The starting design was a 67-residue minibinder that laid two helices against a bacterial endonuclease/exonuclease/phosphatase domain-containing protein.

Target sequence: MRLAVATYNVHRCVGWDGRYSRERILGVLEELQADLIALQEVEKEDTLHWLADHLRMTAIAGPMLQRAGACGNGVLTTCTLDEVRLVDLSIPHHEPRGAIDLDVRCGTEKVQVIATHLGLRPGERRWQVRELLKRFGARHCLLMGDINEWFLWGRPLRWINRIFGHSPPLRSFPSPFPLFALDRVWIRPPGSVTDIRVHKTALSRLASDHLPVRAVIEW

Starting binder: MLEMFEEILKEVLDGLGLKATLSIRYEDGKLYVKINVKDPDNPENKKRLKRFKILFKIIYRKFPKHF

The predicted pose of the binder on its target:
């Protein structure tokens, strides 16, 4: 069984050049050829559904995305969905944050996927990671998204690595000259990963200020 | 937040190979950034500084409007 996944902060479909284009975002998603894509900073639910329609994928809107005028998380997938759980990770007086906690089926295997976009402040992220790690119970699981950890020694990263094993810190930001590994994918069991890379093309370097991170899982 | 932002910018300078001193302060809702480039007339350092300014704008957008 094979599963291709990706995480991608789409920056409201605004490229590093300041121009809005959901068509460029669609082009990057087509290049990914992924079965499940976690998106962050989707500007509105209509854009998520527009992308899903063009990719012939199912859309799952996160809790913040369902609010009028709010950016939020989304997931696009061709996988069979067994369960969807929307998670509120907001802290009062900070930007709202959330996660999408999914059970999907890949062949006969159940896979738990948590897709998120963590907060800007270190304390915020520490609390959010603790809450998310409590949710994992599946034999096959992954955690992915924009983790907003700029440095490799942060406590949230060490806590995740202890449970999932090491995931390589791939430079995904800023897209024109990547220096920071803000976008991450962790997969358990770790031996199931056959490929993990930053998706860097002429289009992906322009379409957002982040690059996607793509992984292939085989078991 | 302001200390983390400064450390991020220092990593950008290192990544570009641009030797410079960086000073940041936030006063009355305004961000003041001072950069003193070593060997500023070197054409390679002029290119690196231009790139630093582009990356600064991209990174700054990710931070809160008020520090």
């Amino acid at each position: 069984m094979r599963l291709a996944v990706a995480t991608y902060n789409v920056h409201r479909c605004v490229g590093w050049d300041g121009r809005y284009s959901r068509e460029r975002i669609l082009g990057v998603l087509e290049e990914l050829q992924a079965d499940l894509i976690a998106l962050q900073e989707v500007e509105k639910e209509d854009t998520l559904h527009w992308l899903a329609d063009h990719l012939r994928m199912t859309a799952i809107a996160g809790p913040m995305l369902q609010r009028a005028g709010a950016c939020g998380n989304g997931v696009l997938t061709t996988c069979t969905l067994d369960e969807v759980r929307l998670v509120d990770l907001s802290i009062p007086h900070h930007e709202p944050r959330g996660a999408i906690d999914l059970d999907v089926r890949c062949g006969t295997e159940k896979v738990q996927v948590i897709a998120t976009h963590l907060g800007l402040r270190p304390g915020e992220r520490r609390w959010q990671v603790r809450e998310l790690l409590k949710r994992f119970g599946a034999r096959h699981c992954l955690l992915m998204g924009d983790i907003n950890e700029w440095f490799l020694w942060g406590r949230p990263l060490r806590w995740i690595n202890r449970i999932f094993g090491h995931s390589p810190p791939l430079r995904s930001f800023p897209s024109p000259f990547p220096l920071f590994a803000l976008d991450r994918v962790w997969i358990r069991p770790p031996g199931s990963v056959t490929d993990i890379r930053v998706h860097k093309t002429a289009l992906s370097r322009l379409a957002s200020d982040h690059l996607p991170v793509r992984a292939v899982i085989e078991w | 937040m302001l200390e983390m932002f400064e450390e991020i910018l220092k990593e950008v300078l290192d990544g570009l190979g641009l030797k410079a001193t960086l000073s940041i302060r936030y006063e009355d809702g305004k961000l003041y950034v001072k950069i003193n480039v070593k060997d500023p007339d070197n054409p390679e350092n002029k290119k690196r500084l231009k790139r630093f300014k582009i990356l600064f704008k991209i990174i700054y957008r990710k931070f809160p409007k008020h520090f």

On helix 1, I8, E11, V12 and L16 covered a hydrophobic patch formed by target W150, F151, F177, L179 and F180. On helix 2, L55, I58 and I59 lay along the target's F173–F177 loop, while K62 formed a salt bridge with target D146 and a hydrogen bond with target H210. All structures and binding effects here were predicted by computer, not measured.

## Design 1: V12E+K62V

V12E+K62V ranked far lower than the starting design. The variant could not be placed reliably, so only the old contacts offer clues. Glutamate would put a charge against target L179 and F180, and valine cannot make lysine's polar bonds. Either could have been costly.

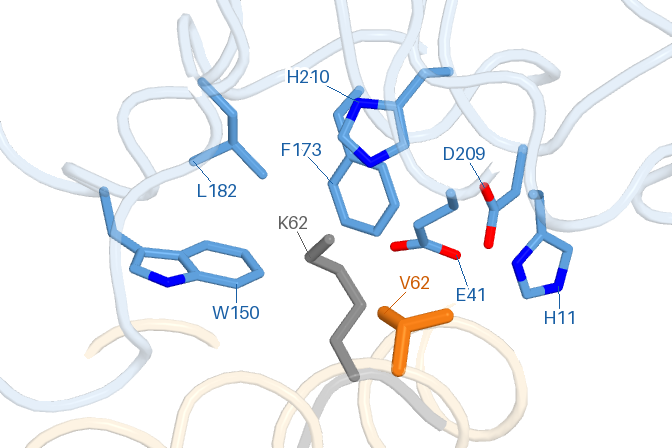
K62V, overlaid on the earlier pose near target W150, F173 and H210, with the old side chain gray, the new one orange and target residues blue. In every panel, a dashed line is a polar contact in that particular model; only those that persist from model to model count as bonds in the text.

## Design 2: I8R+I58L

Predicted affinity decreased sharply with I8R+I58L. I8 had nestled against target W150, F151 and F180. Arginine left W150 and F151 and, although it hydrogen-bonded to the target's L179 backbone, sat near the like charge of target R171. L58 lacked the old contact with target F173, and the binder shifted. Charge in an aromatic patch seems the likelier culprit.

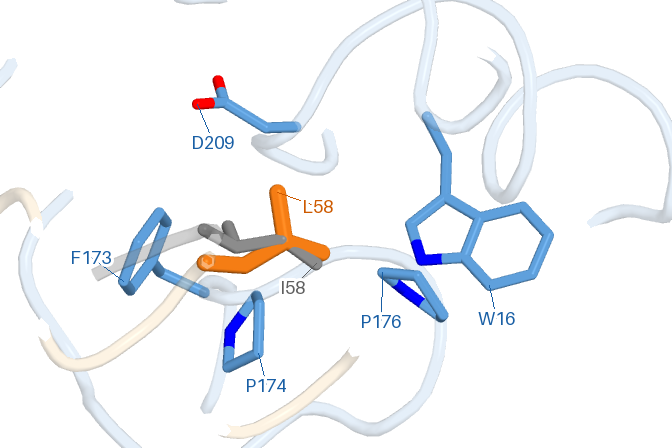
I58L beside target W16, F173, P174 and P176.

## Design 3: E11Q+I58L

E11Q+I58L ranked higher and became the parent sequence. Q11 kept target F180 and added F151, which binder M4 and E7 now touched too. A neutral amide may suit these rings better than a carboxylate. L58 rested on target W16, P174 and P176, and K62 gained a salt bridge to target E41. Since I58L was tolerated here, I8R probably caused the previous drop.

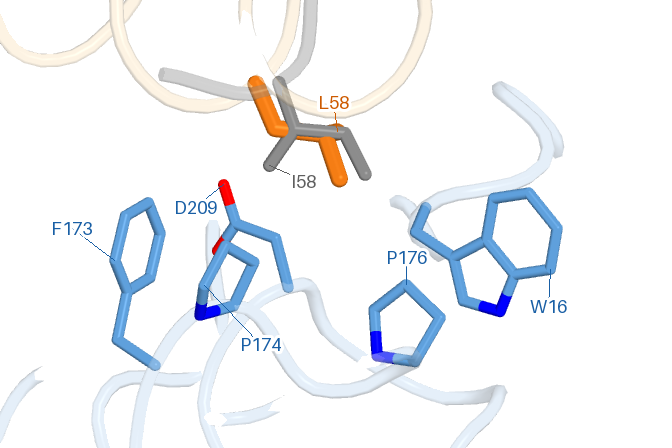
I58L with target W16, P174, P176 and D209.

## Design 4: Q11F+K62Y

Q11F+K62Y was predicted to be strongly deleterious, and no dependable binding mode emerged. K62 had reached past target W150 and F173 to pair with the acidic E41 and D146. A bulky, uncharged tyrosine cannot replace those salt bridges, though Q11F may also have contributed.

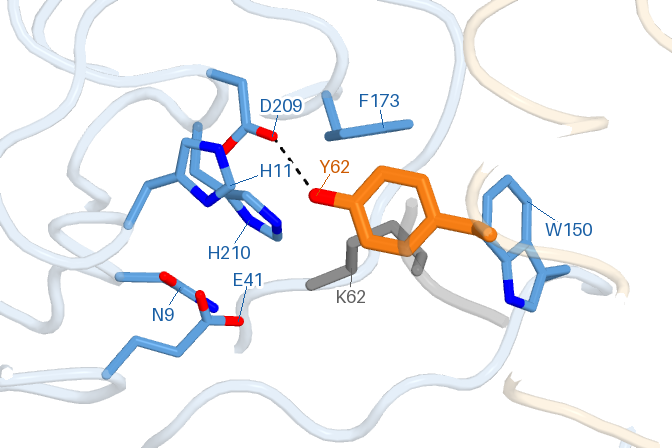
K62Y among target E41, W150, F173, D209 and H210.

## Design 5: Q11L+L58F

With Q11L+L58F, predicted affinity was lower than for the parent sequence. L11 touched the same target rings as glutamine. F58 traded target P174 and P176 for D209, whose salt bridge passed from binder R61 to K62. Phenylalanine may be too large to settle against the prolines.

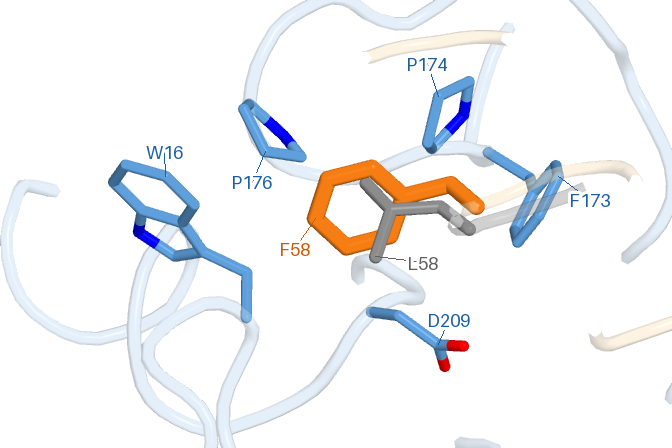
L58F near target W16, P174, P176 and D209.

## Design 6: R51A+R61D

R51A+R61D was predicted to be beneficial, and both helix 2 mutations joined the parent sequence. R51 had only grazed target F177, whereas R61 had bonded to target H11 and D209. Neither replacement made a lasting contact, so their own interactions do not explain the gain. However, K62 switched from target D146 to D209, and removing a competing arginine may have given it a better pairing.

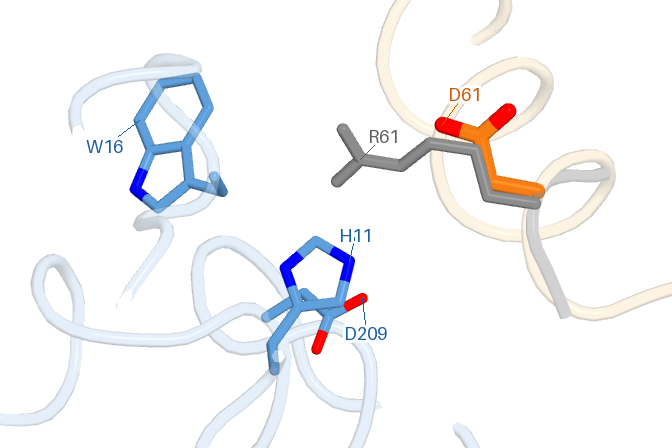
R61D beside target H11, W16 and D209.

## Design 7: E7L+L55Y+F63L

The E7L+L55Y+F63L design was expected to be a much weaker binder. L7 and L63 stayed on target F151 and W150, respectively. Y55 added target L179 and a hydrogen bond to the F177 backbone, but binder L16, L58 and I59 each lost contacts along that loop. The larger ring may have displaced its neighbors.

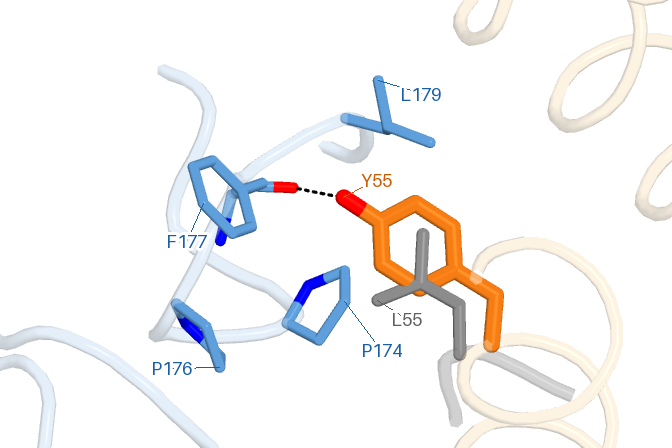
L55Y against target P174, P176, F177 and L179.

## Design 8: V12A+L58I

V12A+L58I ranked lower. A12 no longer reached target L179, and I58 exchanged the target prolines for F173. K62 also lost its bonds to target E41 and H210, suggesting that a β-branched residue at 58 can disturb the lysine one helical turn away.

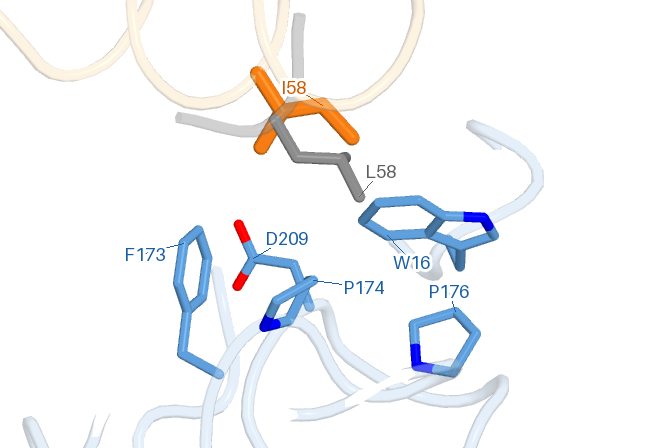
L58I near target W16, F173, P174 and P176.

## Design 9: I35L+L55V

I35L+L55V was predicted to be neutral and was not kept. Position 35, on a binder strand, had no stable target contact before or after. V55 held target P174 and F177 and added L179, so a smaller hydrophobic residue appeared sufficient there.

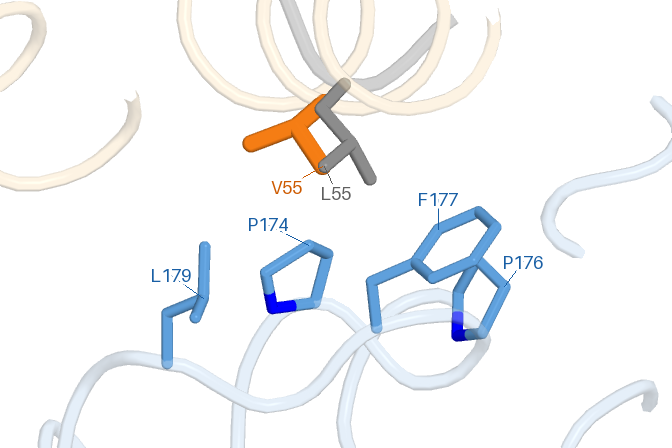
L55V beside target P174, F177 and L179.

## Design 10: Q11F+L58F

Predicted affinity was far lower for Q11F+L58F. F58 again left the target prolines, while both F11 and binder M4 lost target F151. Adding aromatic rings to an aromatic surface apparently did not make up for a poorer fit.

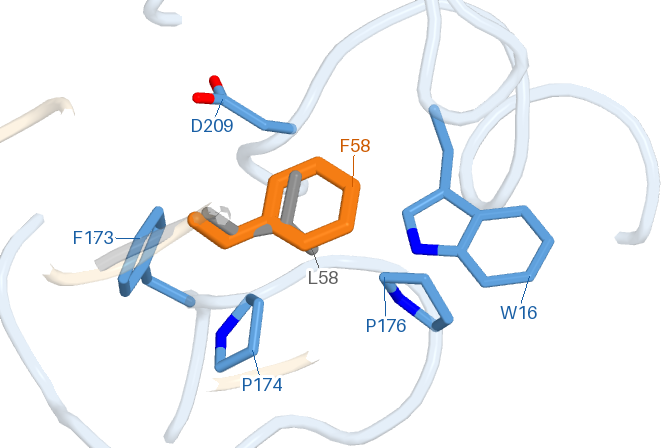
L58F with target W16, F173, P174 and P176.

## Design 11: L55F+L58A+K62Q

L55F+L58A+K62Q ranked far lower than the parent sequence. Q62 still lay against target W150 and F173, but offered only a hydrogen bond to target D209 in place of the salt bridges. A58 was too short for the target prolines. F55 added target W16, which evidently could not compensate.

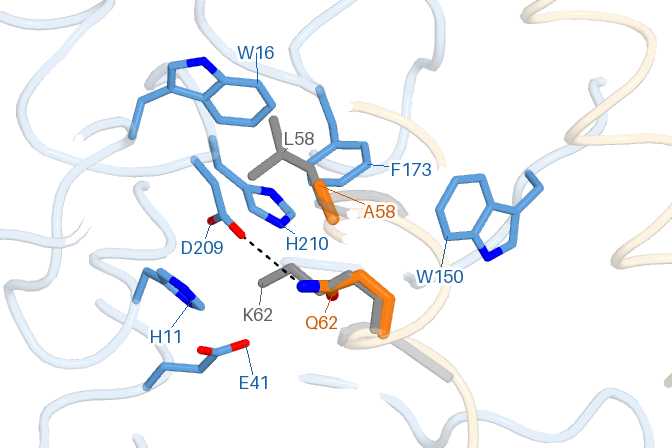
K62Q and L58A among target W16, E41, W150, D209 and H210.

## Design 12: Q11E+L58I+P64K

Q11E+L58I+P64K decreased predicted affinity. Restoring the starting residues at 11 and 58 gave up their contacts with target F151, P174 and P176, and K62 again lost its bonds to target E41 and H210. P64, late in helix 2, had touched target L120 and R121, while K64 found no consistent partner. The reversions are a plausible cause, given design 3.

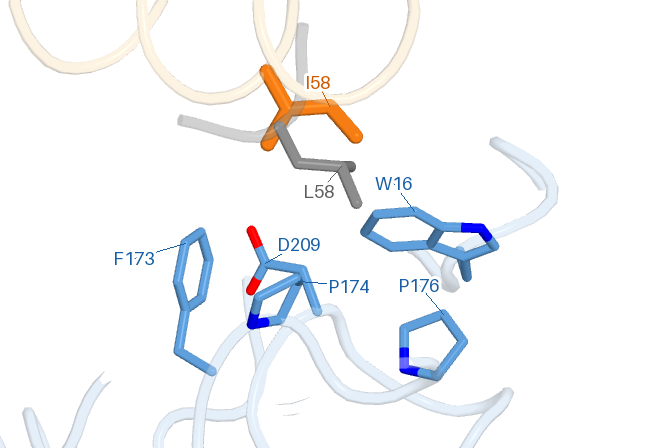
L58I beside target W16, P174, P176 and D209.

## Design 13: L55E+P64V

L55E+P64V was predicted to be highly deleterious. Its placement on the target was too uncertain to read new contacts. L55 had rested on target P174 and F177, where a glutamate would probably shed water without finding a countercharge. The effect of P64V could not be separated.

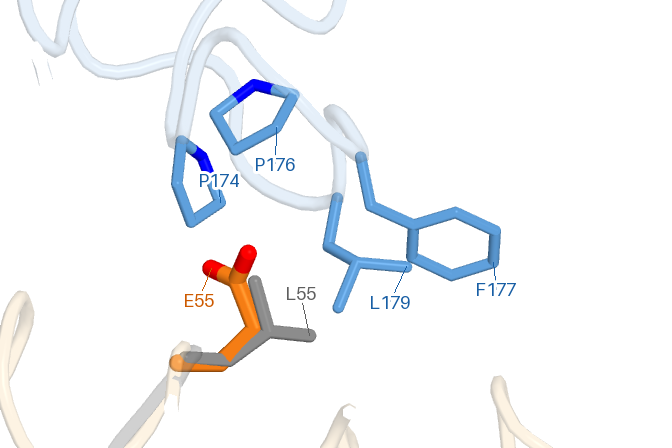
L55E, overlaid on the earlier pose near target P174, F177 and L179.

## Design 14: V12I+L55Y

For V12I+L55Y, predicted affinity decreased steeply. I12 kept valine's partners, target L179 and F180. Y55 made the same backbone hydrogen bond as in design 7, and again binder L16 lost target F177 and L58 lost target P176. K62 also lost its hydrogen bond to target H210. The repetition points to crowding by tyrosine.

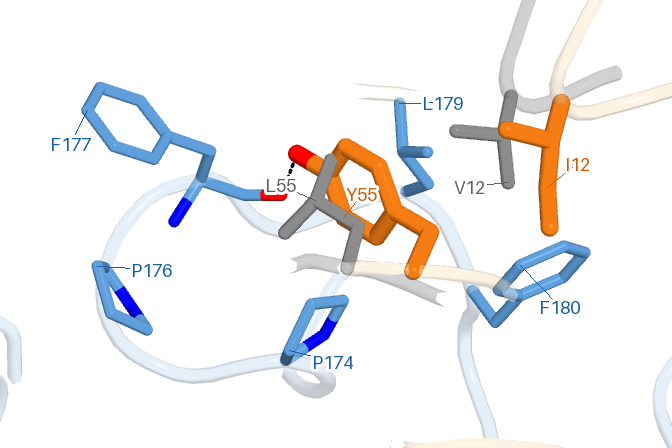
L55Y and V12I against target P174, F177, L179 and F180.

## Design 15: Q11W+G15A

Q11W+G15A was expected to give a weaker binder. On helix 1, W11 added target W153 and A15 settled onto target L179, but M4 lost target F151. These contacts do not clearly explain the drop.

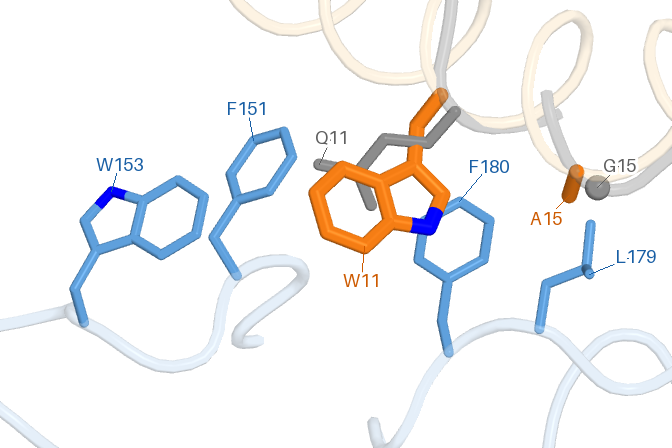
Q11W and G15A near target F151, W153, L179 and F180.

## Design 16: Q11M+V12S

The Q11M+V12S design ranked lower. M11 preserved the contacts with target F151 and F180, whereas S12 only brushed target L179 and F180. A polar hydroxyl is probably a poor match for that greasy patch.

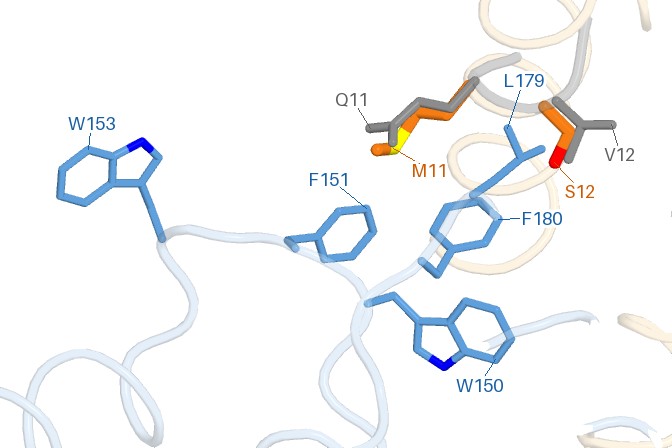
Q11M and V12S beside target F151, L179 and F180.

## Design 17: V12A+L55V+P64K

Predicted affinity increased with V12A+L55V+P64K, and all three mutations were kept. A12 retained only target F180, but V55 and binder L16 now covered target L179, and A51 reached target F177. K64 made no persistent contact. Each mutation had appeared earlier in a neutral or lower-ranking design, so none can take sole credit. The smaller side chains at 12 and 55 may together have let the helices fit around the target loop.

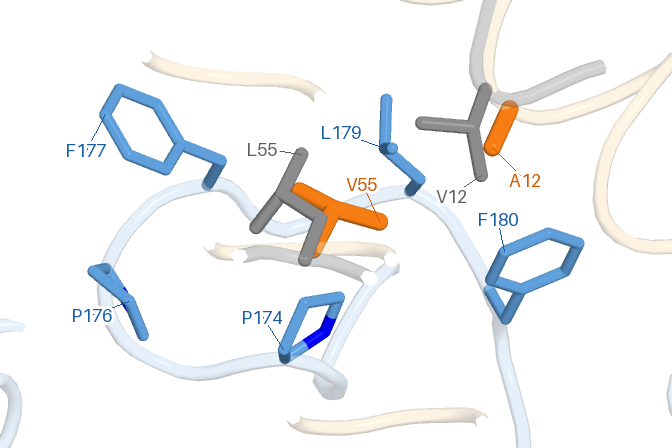
L55V and V12A against target P174, F177, L179 and F180.

## What the predictions favor

Design 17 was the best overall and ranked far higher than the start, carrying E11Q+V12A+R51A+L55V+I58L+R61D+P64K.

Final binder: MLEMFEEILKQALDGLGLKATLSIRYEDGKLYVKINVKDPDNPENKKRLKAFKIVFKLIYDKFKKHF

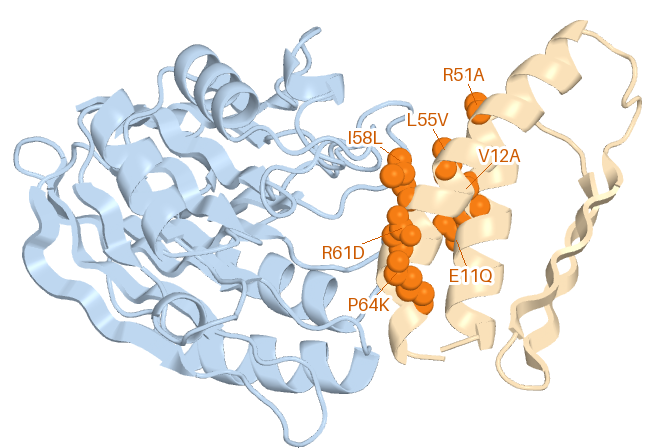
The final complex, with the target pale blue, the binder pale orange and side chains changed from the start shown as orange spheres.

Against this target, the predictions favor modestly sized hydrophobic side chains around one well-placed positive charge. That charge is binder K62, which lay along target W150 and F173 and bonded to E41, D209 and H210. Every design that replaced it ranked far lower, although each carried other mutations. Elsewhere on helix 2, they favor leucine at 58 against target W16, P174 and P176, and valine or leucine at 55 against target P174 and F177. The arginines at 51 and 61 were dispensable.

On helix 1, they favor a hydrophobic residue such as isoleucine at 8, glutamine at 11, and alanine or valine at 12, facing the patch around target F151 and F180. They disfavor charge at 8, 12 or 55, serine at 12, and aromatic rings at 11, 55 or 58, which often came with lost contacts elsewhere on the binder.